The target was acidic phospholipase A2 from Deinagkistrodon acutus: SLIQFETLIMKVVKKSGMFWYSAYGCYCGWGGHGRPQDATDRCCFVHDCCYGKVTGCDPKMDSYTYSEENGDIVCGGDDPCKREICECDRVAAVCFRDNLDTYNSDTYWRYPTKNCQEEPDPC

The starting binder was a 115-residue nanobody: QLQLVESGGGLVQAGGSMRLSCAASRNISNYLVGWHRQAPGKQRELVAKILSGLTSYADSVKGRFTISRDNTKNTVYLQMNSLKVEDTAVYYCAAIGFFSGEDYWGQGTQVTVSS

All structures and binding outcomes here were computed rather than measured. Numbering is sequential along each chain, not by an antibody scheme.

The site combined a hydrophobic patch (target M18, F19, W20 and W109) with the charged D106 and R110. The binder's CDR1 and CDR2 covered the patch, while its framework and CDR3 surrounded target R110.

## Variant 1

Binder L51 lay against target M18 and F19, and binder G97 grazed M18 and W30. Together, L51W and G97I were predicted to be strongly affinity-reducing. W51 kept the same partners, but binder L32 and F99 lost target M18 and I3, respectively, perhaps because added bulk shifted the loops.

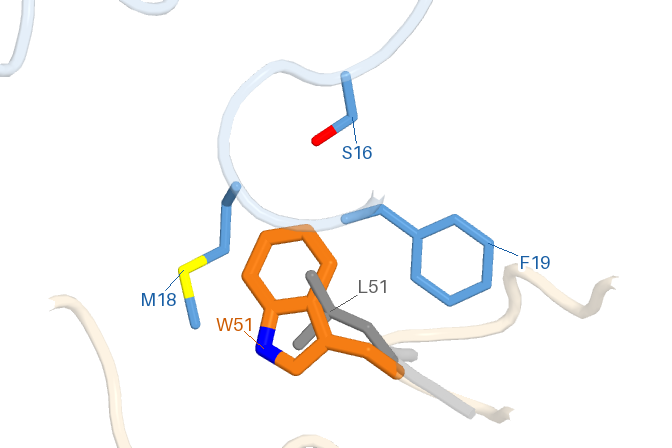
L51W, with the old side chain gray, the new one orange and target S16, M18 and F19 blue. These views use one predicted model apiece and draw its polar contacts as dashes; the text follows the consensus of the predictions, so the two can differ.

## Variant 2

A58K and G101V changed binder residues that brushed target D106 and W30, respectively. The modelled binder ended up binding about as well as before. K58 hardly reached D106, and V101 only skimmed W30 and K60, probably too lightly to matter.

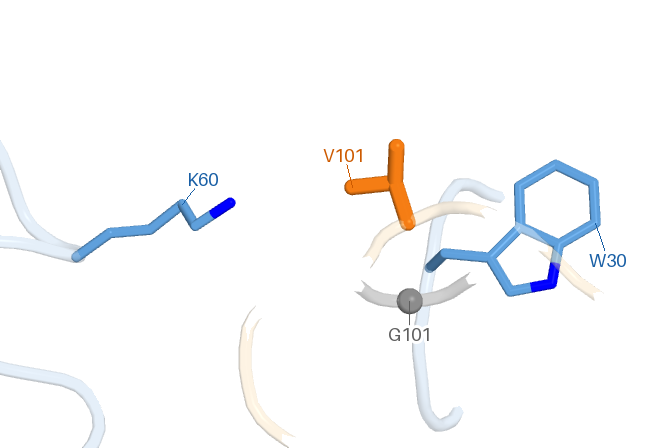
G101V beside target W30 and K60.

## Variant 3

K49W, S56M and F98Y came next. Binder K49 hydrogen-bonded to the target's F19 backbone and touched F19, W20 and W109; S56 met F19 and W20, and F98 met M18. The model indicated greatly diminished binding and gave no reliable pose. Losing the lysine's hydrogen bond was a plausible cause, though not an isolated one.

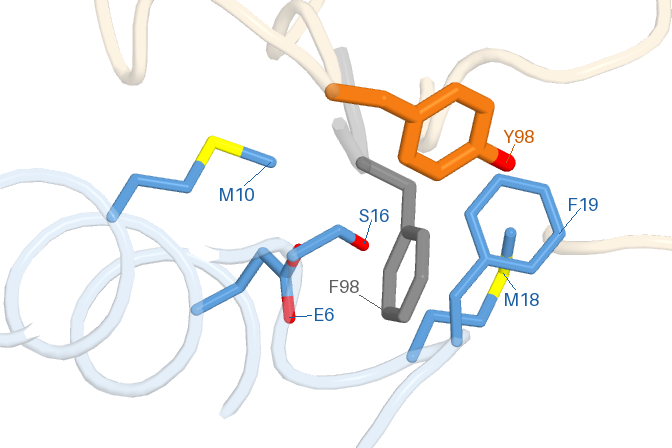
F98Y near target E6, M18 and F19, with the old binder laid onto the new pose.

## Variant 4

I96L changed a CDR3 residue resting on target R110. The binder bearing it was predicted to stick better than the starting design. L96 met target S22 instead, as did binder F98, suggesting that moving the side-chain branch outward suited this surface. This became the best design so far.

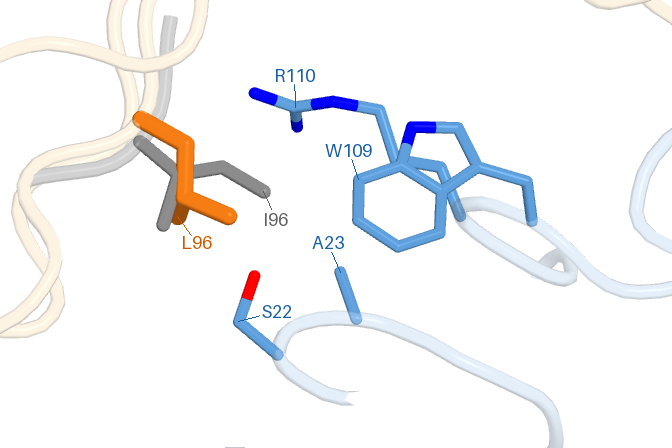
I96L among target S22, A23, W109 and R110.

## Variant 5

Binder A95 and S100 grazed target R110 and W30, respectively, while D103 formed a salt bridge with R110. With A95Y, S100F and D103W, predicted binding dropped steeply. No dependable pose emerged. Removing the charge pair, crowding CDR3 with aromatic rings, or both could have been responsible.

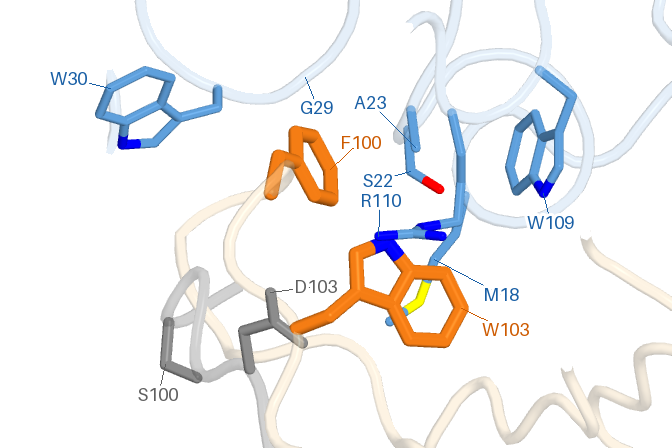
S100F and D103W near target W30, W109 and R110, with the old binder laid onto the new pose.

## Variant 6

L32I, S56Y and F98V altered contacts with the target: L32 with F19 and W109, S56 with F19 and W20, and F98 with M18, S22 and, through its backbone, W30. The set was computed to be affinity-neutral. Y56 added target S105 and a hydrogen bond to D106, but V98 kept only M18, so gains may have offset losses.

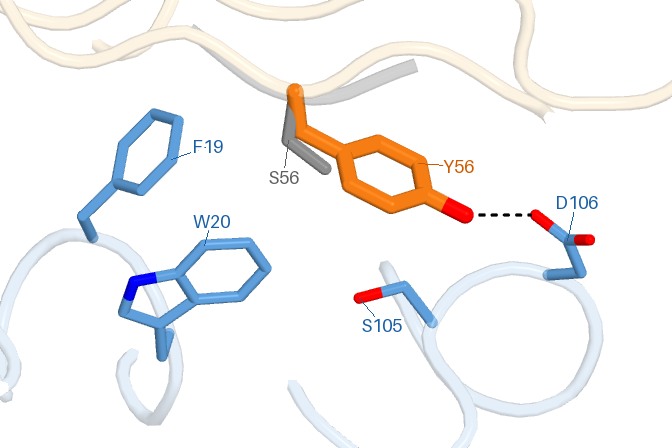
S56Y with target F19, W20, S105 and D106.

## Variant 7

Binder Y57 brushed target D106, L96 touched S22, and F98 contacted M18, S22 and W30. Given Y57D, L96I and F98R, the binder ended up binding far worse in the model. D57 had no stable contact, I96 returned to target R110, and R98 retained only M18. Undoing the helpful leucine swap probably contributed, as might placing an acid near D106.

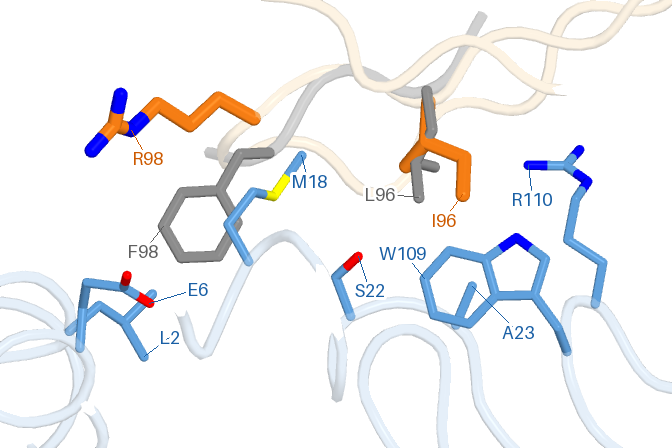
L96I and F98R with target M18, S22 and R110.

## Variant 8

L32Y, L54I and S56F changed binder residues around target F19; L32 also touched W109, and S56 touched W20. According to the model, binding likely diminished greatly, and the pose was uncertain. Since position 56 had accepted tyrosine, crowding at 32 seemed a likelier cause, although L54I could not be excluded.

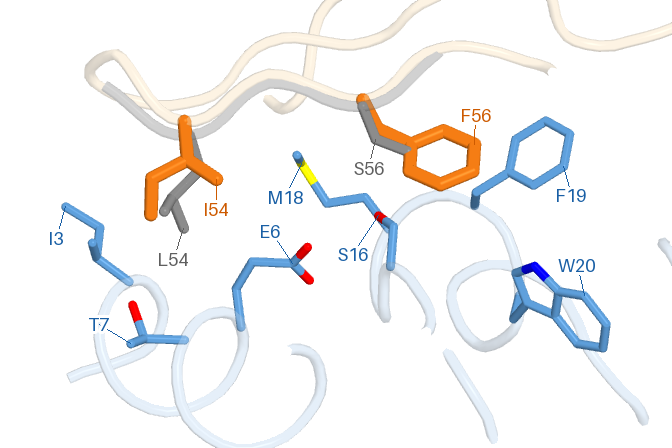
S56F and L54I near target M18, F19 and W20, with the old binder laid onto the new pose.

## Variant 9

Binder L32 sat against target F19 and W109, while G101 scarcely reached W30. The binder bearing L32V and G101P was predicted to stick slightly better than the best design so far. V32 added target M18, P101 settled against W30, and the backbone hydrogen bond to W30 passed from binder F98 to S100. Proline may have steadied CDR3, but neither swap was tested alone. Both were carried forward.

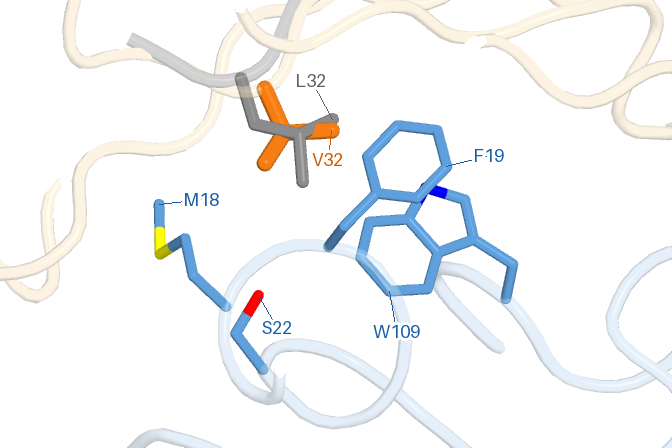
L32V among target M18, F19, S22 and W109.

## Variant 10

Binder S56 touched target F19 and W20, and F98 now touched L2, E6 and M18. With S56D and F98V, predicted binding held steady. D56 added a hydrogen bond to target S105, while the smaller V98 reached only M18. Both positions appeared tolerant.

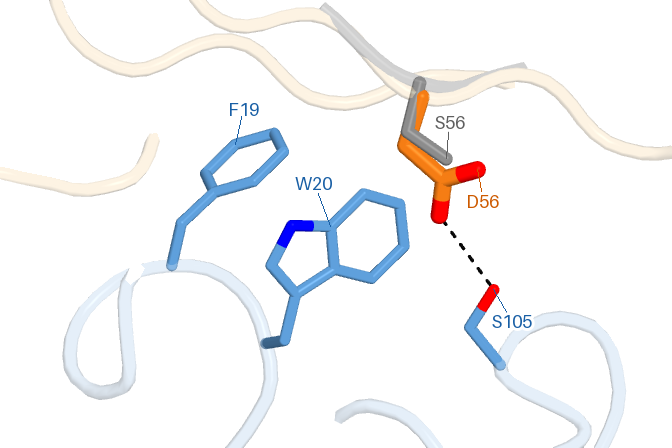
S56D beside target F19, W20 and S105.

## Variant 11

F98V alone removed the ring lying against target L2, E6 and M18. The prediction was affinity-neutral. V98 kept M18, while binder F99 gained M18 and L96 gained R110, so neighbours may have compensated.

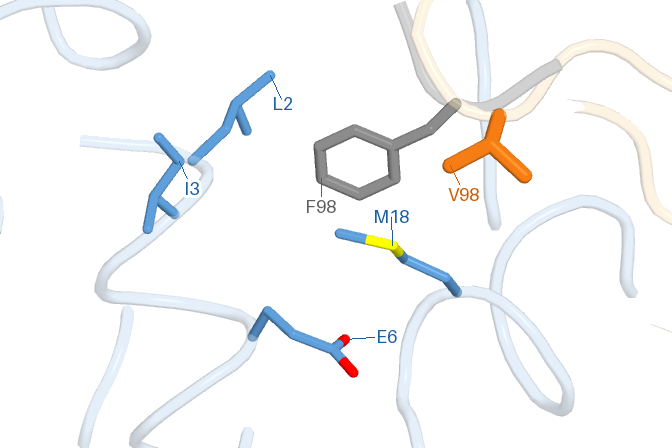
F98V with target L2, I3, E6 and M18.

## Variant 12

S56D alone replaced the serine against target F19 and W20. The modelled binder ended up binding about as well as before. The hydrogen bond to target S105 reappeared, perhaps only repaying the cost of stripping water from a carboxylate.

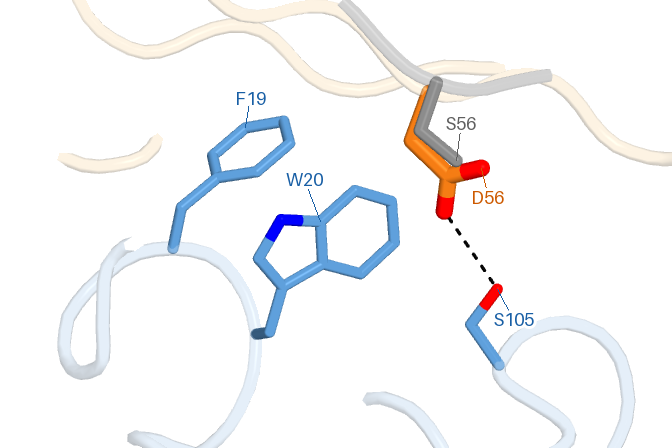
S56D with target F19, W20 and S105.

## Variant 13

G97R replaced a CDR3 glycine that skimmed target M18 and W30. The model suggested little effect on binding. R97 merely brushed M18, apparently finding no acidic partner for its charge.

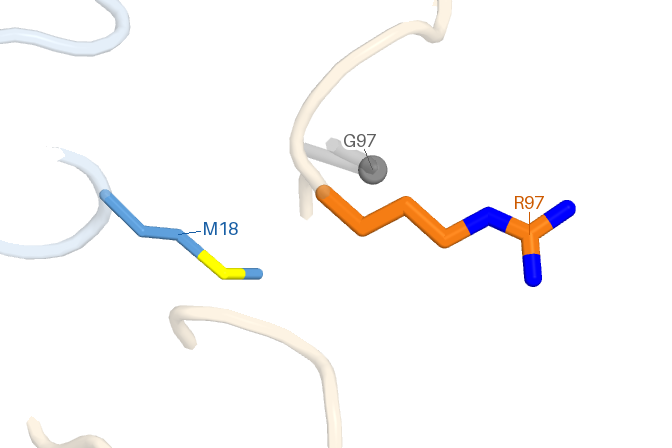
G97R near target M18.

## Variant 14

T55I, at a CDR2 residue grazing target F19, joined S56D and F98V, whose original residues touched target F19 and W20, and L2, E6 and M18, respectively. This binder was expected to stick about as well as the best design so far. I55 stayed peripheral, and new hydrogen bonds from binder D56 and Q43 to target S105 and N115 brought no evident benefit.

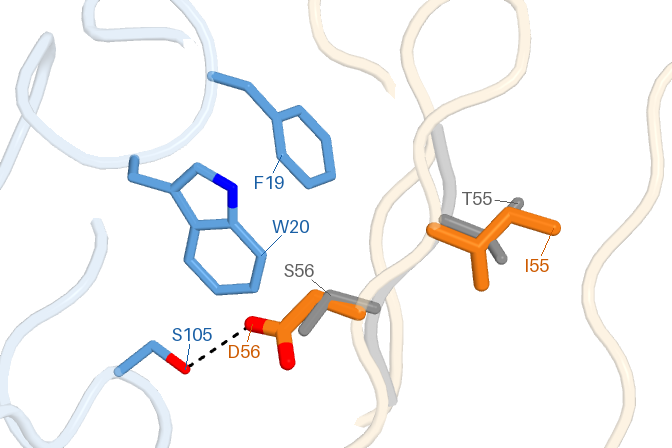
S56D and T55I beside target F19, W20 and S105.

## Variant 15

V32W enlarged the CDR1 residue nestled against target M18, F19 and W109. Predicted binding dropped sharply, leaving no trustworthy pose. The space probably fitted valine, leucine or isoleucine but not a large ring, consistent with the earlier tyrosine variant.

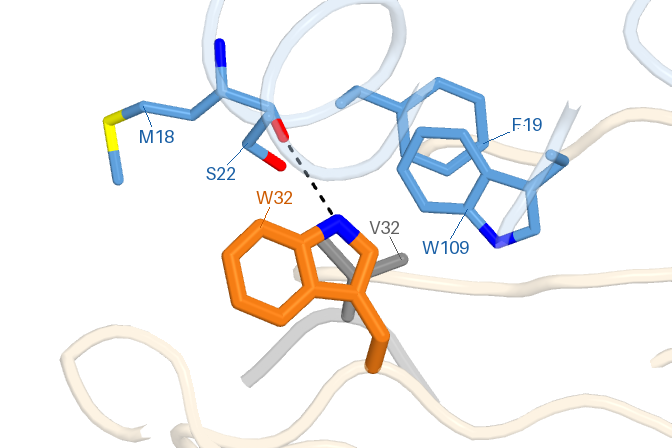
V32W among target M18, F19, S22 and W109.

## Variant 16

Binder T55 brushed target F19, and S56 lay against F19 and W20. The pair T55I and S56D was computed to be affinity-neutral. Hydrogen bonds to target S105 and N115 returned, and another linked the backbones of binder L46 and target D106. Such bonds may simply have replaced bonds to water.

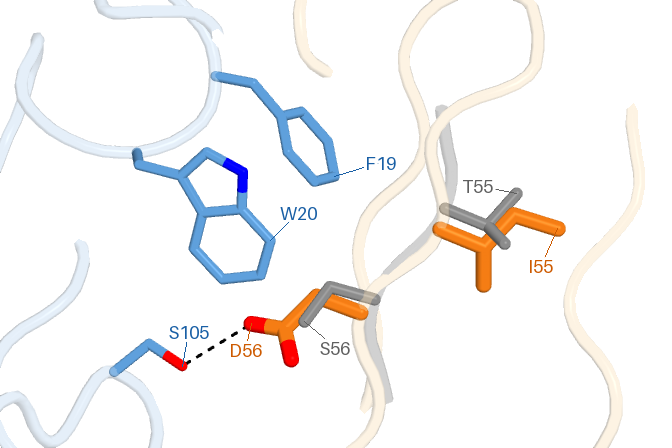
S56D and T55I with target F19, W20 and S105.

## Variant 17

Binder T55 grazed target F19, G97 grazed M18 and W30, and F98 touched L2, E6 and M18. With T55I, G97R and F98V, the binder was predicted to bind better than the best design so far, and all three were kept. I55 remained marginal, R97 had no stable contact and V98 retained M18, but binder F99 gained target L2, E6 and M18. The loop may have rearranged to seat that ring. G97R and F98V had each been neutral alone, and T55I was never isolated, so no single swap earned the credit.

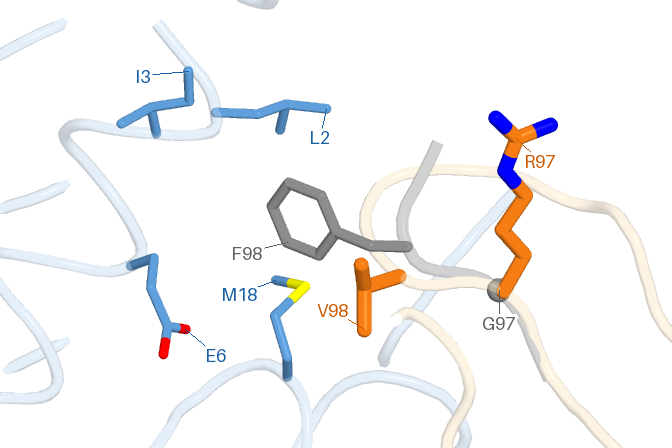
F98V and G97R with target L2, I3, E6 and M18.

## The final design

The best design overall carried L32V, T55I, I96L, G97R, F98V and G101P: QLQLVESGGGLVQAGGSMRLSCAASRNISNYVVGWHRQAPGKQRELVAKILSGLISYADSVKGRFTISRDNTKNTVYLQMNSLKVEDTAVYYCAALRVFSPEDYWGQGTQVTVSS

It was predicted to bind far better than the start, with a confidently modelled interface.

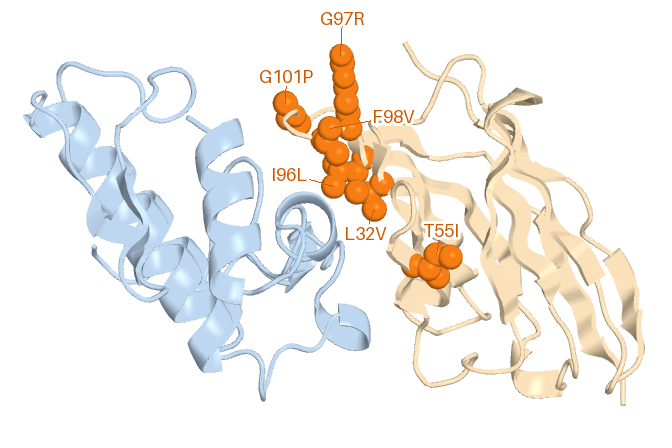
The final complex, with the target pale blue, the binder pale orange and side chains that differ from the start as orange spheres.

The predictions favored aliphatic side chains around target F19: valine or a similar residue at binder position 32, with leucines retained at 51 and 54. Every improved design also kept binder K49, bonded to the F19 backbone, and D103, paired with target R110 alongside binder H36 and W105. In CDR3, they favored leucine over isoleucine at 96, and combinations that set F99 against target L2, I3, E6 and M18 and P101 against W30.

Extra hydrogen bonds from binder position 56 offered no predicted gain. The clearest thing to avoid was a large aromatic residue at 32. Tryptophan at 49, 51 or 103 also looked risky, though each was tried only alongside other swaps.